Side-chain preferences of a minibinder against an Imperialibacter response regulator

A phenylalanine on a surface helix was the most distinctive residue of the site studied on the target, a putative two-component response regulator from Imperialibacter. A 93-residue minibinder lay across this site with two helices, and its variants were ranked one swap at a time against the best design so far, called the template. All structures and binding effects described here were computed, and none has been checked by experiment.

Target sequence: MKRVVIIDDDEIFQFLCSKALENIGLTKEIKKFTNSQKGLDYLTKQLTEESYPTMLMVDINMPLLDGWEIIEGIEKAGSSFIKNCKVFILSSSVDVKDKEKALSYKSVTGFIIKPLSESNLRTIAKEHFGLG

Starting binder sequence: HPMTKAERRRMLQRDLRLYKIAKVFFKATLQRLYREHGEATAKYKKAKAEASAEAKDYKNLVDKLIAAEERIMAVIKTVKESIVETKRLLAEL

Here is the predicted structure of the unmutated complex.
Amino acid sequence: MKRVVIIDDDEIFQFLCSKALENIGLTKEIKKFTNSQKGLDYLTKQLTEESYPTMLMVDINMPLLDGWEIIEGIEKAGSSFIKNCKVFILSSSVDVKDKEKALSYKSVTGFIIKPLSESNLRTIAKEHFGLG
Amino acid sequence: HPMTKAERRRMLQRDLRLYKIAKVFFKATLQRLYREHGEATAKYKKAKAEASAEAKDYKNLVDKLIAAEERIMAVIKTVKESIVETKRLLAEL
């Protein structure tokens, strides 16, 4: 995972997640968006870069665009993104309906309960990116 | 572009503030989970005593709340350790 993109309006999560990523040292860059529309704009611009493996983490509940709208926007933009991006939906709750909905999207790789630990991130890196 | 001493100090001071905010936030989250856990336990006990089909759902909820509490306690521990380390780095700067 050369790049990790985090779209979540929660500044505390953004901070803790970025520190965990820095500590495990398996990514080259971290892009953080607390504004969901700016996050989607960035993603749609970057979707033409097919050779840059990306982990995308998207929170469900955000102002402006929610996480579902972000995923739908990504899928509308095309299949080249799906080839280079592993997408994880973030939730603060254990709602089974949210997990089932997340995994019903073709572009979604997984569903993660916040907050993430270094161990969670190492597991994702190994299982989905062959790192670690 | 190596970070200057002044830039590093400002970064560490910002990190320390955010860790302290995170600690307060997750302690509050833990207290909310404890309240929900108590409420779910009471509903489980009532449903179990009444042989209600809902007993299974309330037991599942209790189990999920226990897991959430454990995750939040682990995060609080990590945040507390990070606060100590950040203070140490500031003192060494």

The first trial, Tyr19Ile in the binder's first helix, was predicted to be deleterious. The tyrosine had rested against target Phe15 and Leu16, and with isoleucine the binder could not be placed reliably. The shorter, branched side chain probably covered this patch less well.

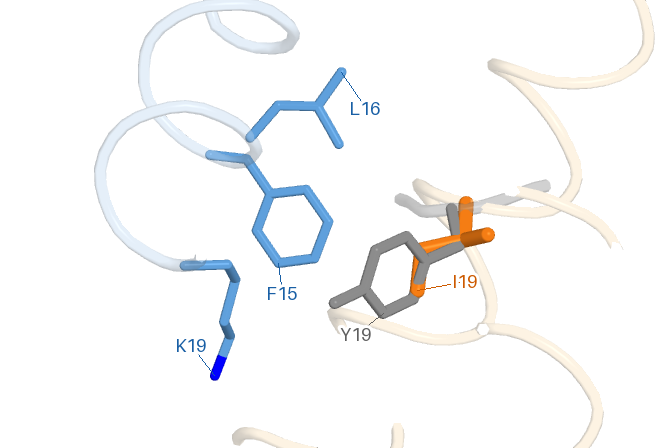
Tyr19Ile laid onto the template's pose, with the old side chain gray, the new one orange, and target Phe15, Leu16 and Lys19 blue. These views use one predicted model apiece and draw its polar contacts as dashes; the text follows the consensus of the predictions, so the two can differ.

Ala22Gly, one turn along, was also predicted to be deleterious. The alanine had only grazed target Ile12 and Leu16, yet its removal left the binding mode uncertain. Glycine may have cost both a small nonpolar contact and some helix stability.

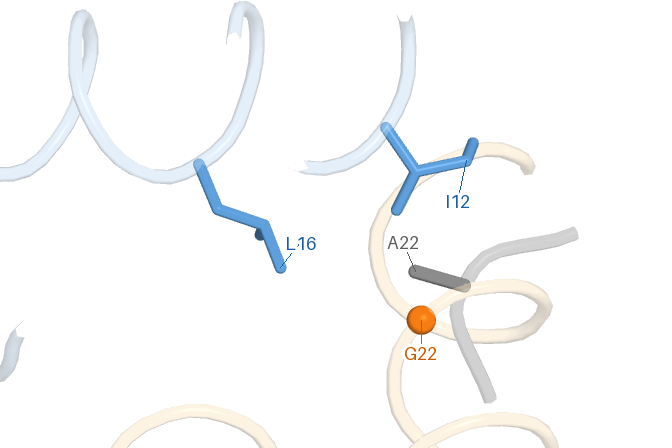
Ala22Gly beside target Ile12 and Leu16.

The prediction for Leu18Ile was deleterious. Leucine had packed against target Phe15, whereas its isomer gave no dependable complex, suggesting that side-chain shape mattered here as well as hydrophobicity.

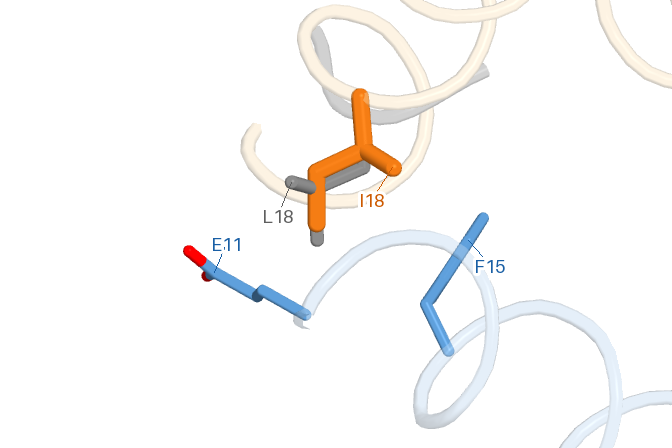
Leu18Ile laid onto the template's pose, near target Glu11 and Phe15.

Phe26Tyr was predicted to be beneficial, and this variant became the template. The ring kept its contacts with target Leu16 and Pro115 and also reached target Ile12. That packing may have helped, or the position may simply have suited a side chain with a polar tip.

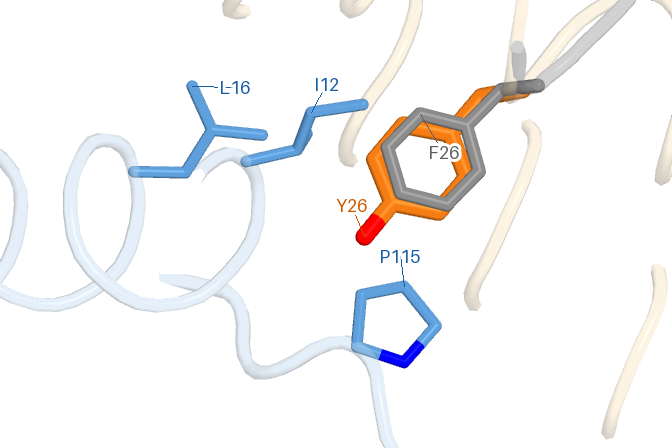
Phe26Tyr with target Ile12, Leu16 and Pro115.

A strongly deleterious effect was predicted for Tyr19Glu. The tyrosine's packing against target Phe15 and Leu16 gave way to an unresolved binding mode. Like isoleucine, glutamate removed the ring, and setting a charge against nonpolar residues probably added to the cost.

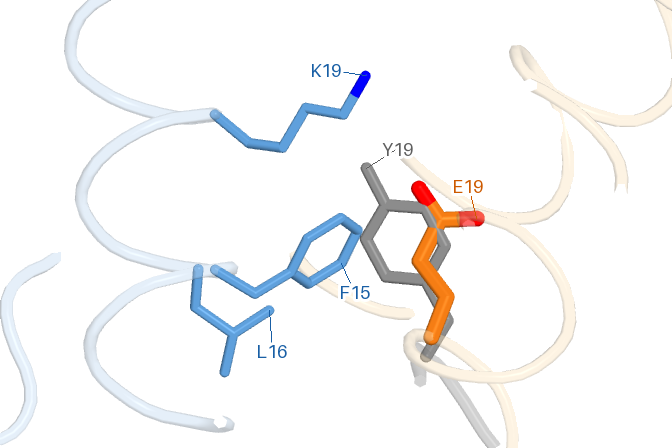
Tyr19Glu facing target Phe15, Leu16 and Lys19.

In the binder's second helix, Ile72Leu was predicted to be deleterious. Both side chains lay against target Pro115, so the contacts did not explain the difference.

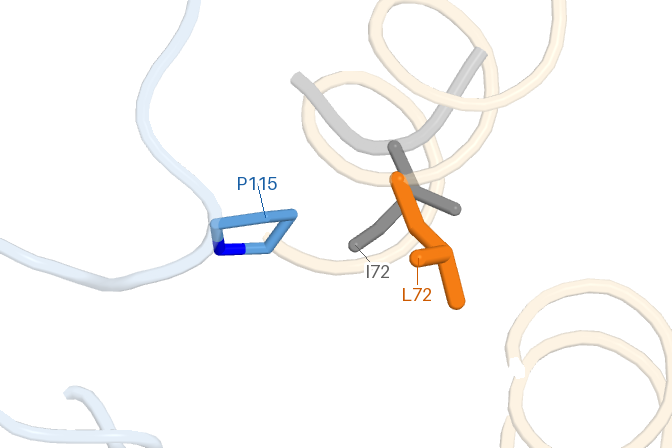
Ile72Leu next to target Pro115.

Val79Phe came out as strongly deleterious in the prediction. Valine had met target Leu16, and the variant had no trustworthy placement, possibly because the ring was too bulky for that space.

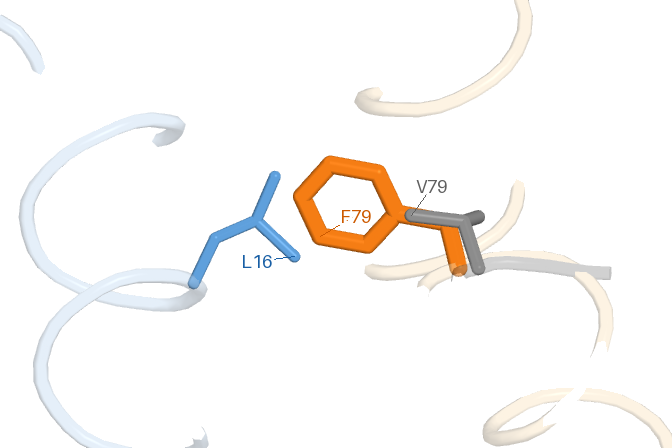
Val79Phe laid onto the template's pose, beside target Leu16.

Ala49Arg, in the first helix, was predicted to be neutral and was not carried forward. Neither residue made a persistent contact with the target.

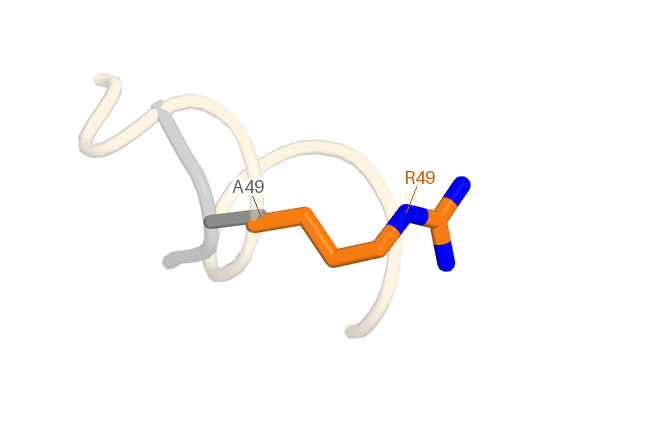
Ala49Arg, with no target residue near enough to be drawn.

For Asp15Pro, the predicted effect was strongly deleterious. The binder's aspartate had packed against target Phe15 and formed a salt bridge with target Lys19, while the variant yielded no convincing complex. Proline both removes the charge and tends to disrupt helices, and this trial could not separate the two effects.

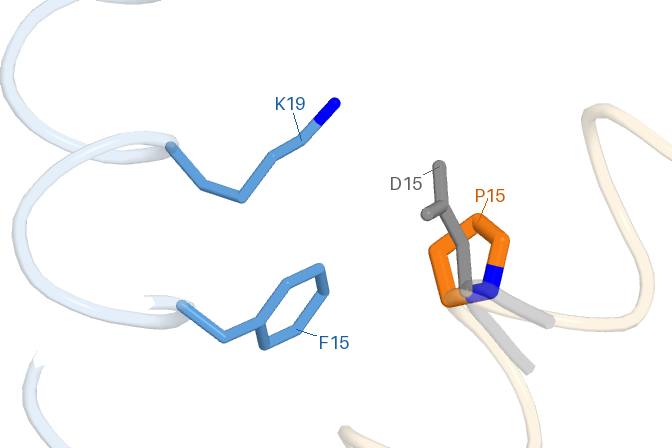
Asp15Pro with target Phe15 and Lys19.

The charge reversal Arg71Glu, in the second helix, was predicted to be beneficial and joined Tyr26 in the template. Arginine had leaned on target Ile113, whereas glutamate formed a hydrogen bond with target Ser117. Carboxylates are good acceptors, and this bond plausibly outweighed the lost packing, which included a contact between binder Phe25 and target Ile12.

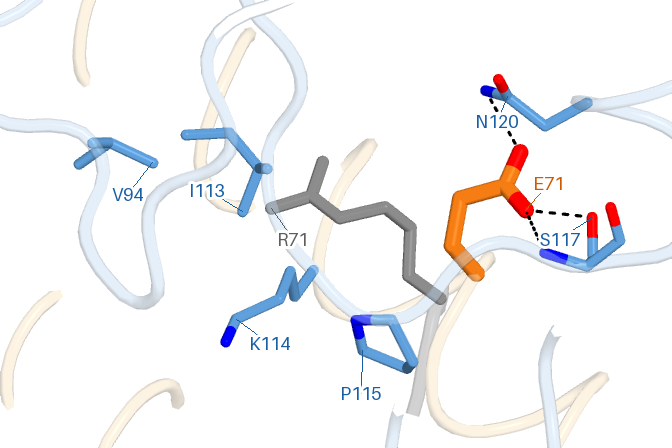
Arg71Glu among target Val94, Ile113, Lys114, Pro115, Ser117 and Asn120.

Asp15Ala was predicted to be strongly deleterious. Without the aspartate's contacts to target Phe15 and Lys19, the binder again lacked a well-defined position. Because alanine favors helices, the result pointed to the lost interactions, particularly the salt bridge, more than to backbone distortion.

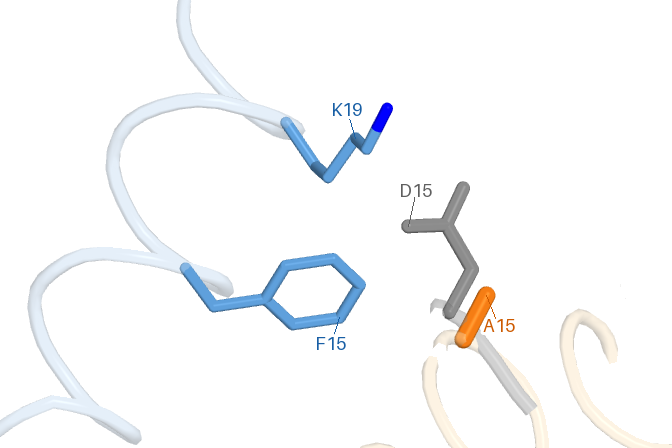
Asp15Ala opposite target Phe15 and Lys19.

Asp15Val likewise drew a strongly deleterious prediction, with no reliable docking arrangement. Valine could in principle pack against target Phe15 but could not pair with target Lys19, so nonpolar surface appeared to be no substitute for the charge.

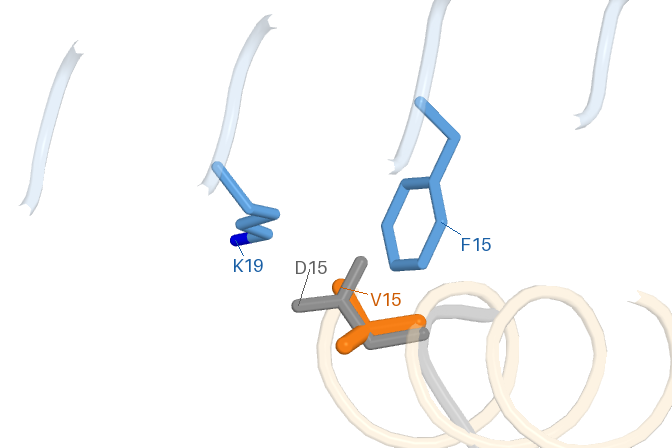
Asp15Val laid onto the template's pose, with target Phe15 and Lys19.

Ala22Leu was predicted to be strongly deleterious. In this template the alanine sat against target Leu16, and enlarging it left the complex poorly defined. Taken with the glycine variant, this suggested a tight space where a methyl group was useful but much more could not fit.

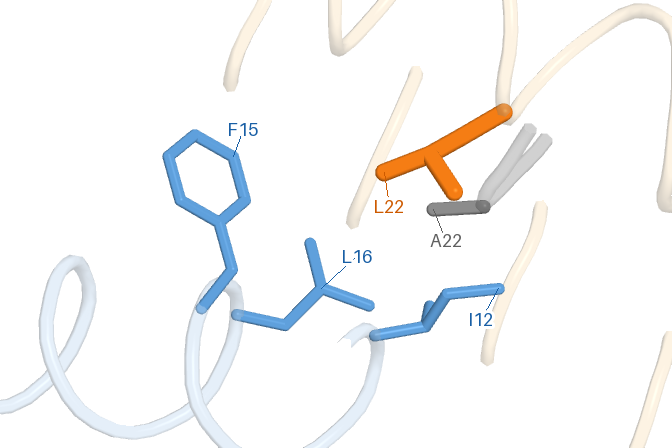
Ala22Leu near target Ile12, Phe15 and Leu16.

The trial of Val75Asn gave a strongly deleterious prediction. Valine had packed against target Pro115 and Ser117, and no credible placement emerged with asparagine. Burying a polar amide against the proline ring would probably have been costly.

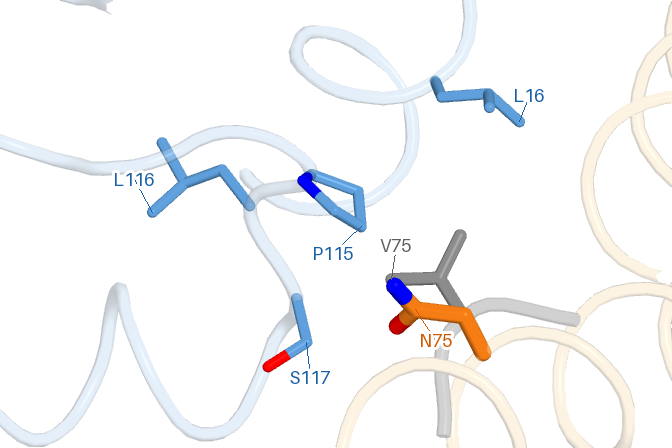
Val75Asn with target Leu16, Pro115, Leu116 and Ser117.

Tyr26Glu was predicted to be neutral, so tyrosine stayed. By this stage the tyrosine touched target Leu16 and Pro115 but no longer target Ile12. Glutamate kept only the leucine contact, while binder Phe25 regained its packing on target Ile12, perhaps in compensation. An aromatic ring therefore seemed dispensable at binder position 26.

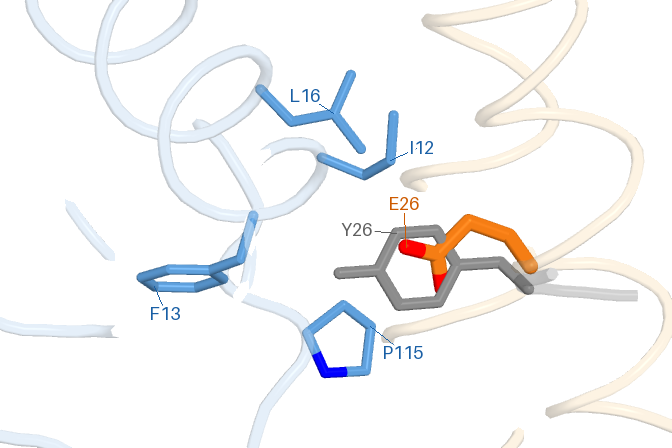
Tyr26Glu among target Ile12, Phe13, Leu16 and Pro115.

Lys64Leu, in the second helix, was predicted to be strongly beneficial and entered the template. Lysine had contacted only target Val94, whereas leucine packed against target Val94, Val96, Lys99 and Ile113. Binder Asn60 and Leu61 also gained contact with target Val96. The likely explanation was that a hydrophobic side chain let this stretch of helix settle onto a largely nonpolar patch, even though it brought binder Asp57 near the like charge of target Glu100.

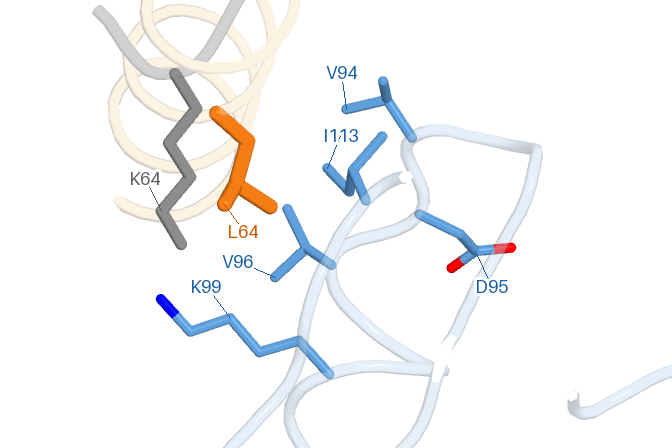
Lys64Leu with target Val94, Asp95, Val96, Lys99 and Ile113.

A neutral outcome was predicted for Lys77Arg, and the template was unchanged. The swap preserved the charge at a position where neither side chain steadily engaged the target.

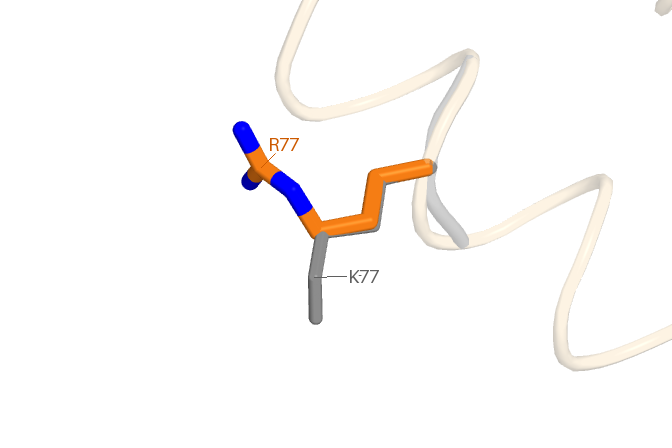
Lys77Arg, with no target residue close enough to show.

Leu61Lys was also predicted to be neutral and was not retained. Leucine had touched target Val94 and Val96, and lysine kept only the former. Its aliphatic stem may have supplied enough packing at this position.

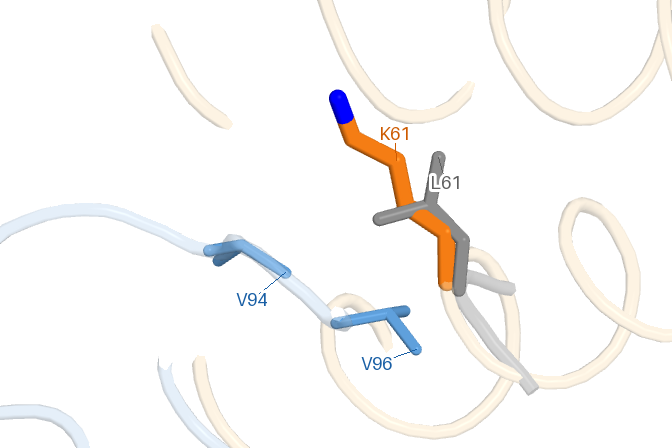
Leu61Lys beside target Val94 and Val96.

With Leu64Met the prediction was neutral, and leucine remained. Methionine preserved the contacts with target Val94, Val96 and Lys99 but lost that with target Ile113, which suggested that hydrophobic coverage of the patch mattered more than this one contact.

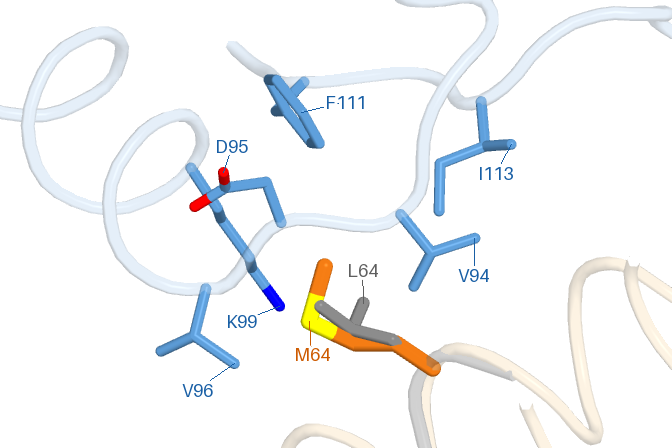
Leu64Met among target Val94, Asp95, Val96, Lys99, Phe111 and Ile113.

The best design overall carried Phe26Tyr, Arg71Glu and Lys64Leu. Together these swaps were predicted to be strongly beneficial relative to the start, and the interface was modeled with confidence.

Final binder sequence: HPMTKAERRRMLQRDLRLYKIAKVFYKATLQRLYREHGEATAKYKKAKAEASAEAKDYKNLVDLLIAAEEEIMAVIKTVKESIVETKRLLAEL

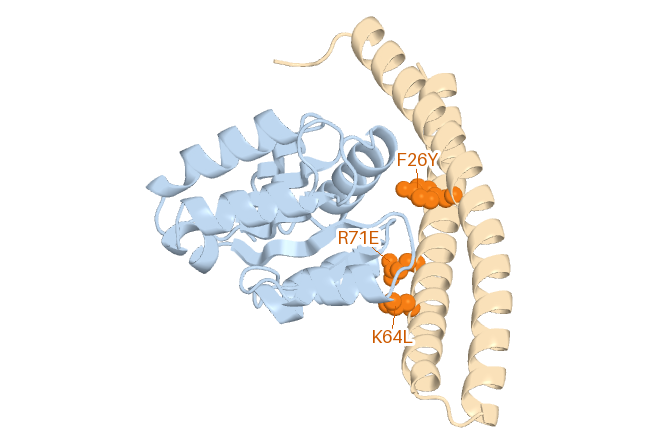
The whole final complex, with the target pale blue, the binder pale orange, and the side chains changed by Phe26Tyr, Lys64Leu and Arg71Glu as orange spheres.

On the binder's first helix, the predictions favored a close fit to the target helix bearing Ile12, Phe15, Leu16 and Lys19. This meant aspartate at binder position 15 to pair with the target lysine, leucine at 18 and tyrosine at 19 to cover the target phenylalanine, and a small alanine at 22 against the target leucine. Binder position 26 was more permissive, preferring tyrosine to phenylalanine but accepting glutamate about equally well.

On the second helix, they favored leucine or methionine at binder position 64 for the patch around target Val94 and Val96, and glutamate at 71 to hydrogen bond with target Ser117. Compact, branched side chains were preferred farther along, with binder Ile72 and Val75 on target Pro115 and binder Val79 on target Leu16. The swaps tried at binder positions 49, 61 and 77 made little difference. The binder changes most clearly to be avoided, according to the predictions, were losing the acid at 15, adding bulk at 22 or 79, and placing a charge at 19 or a polar amide at 75.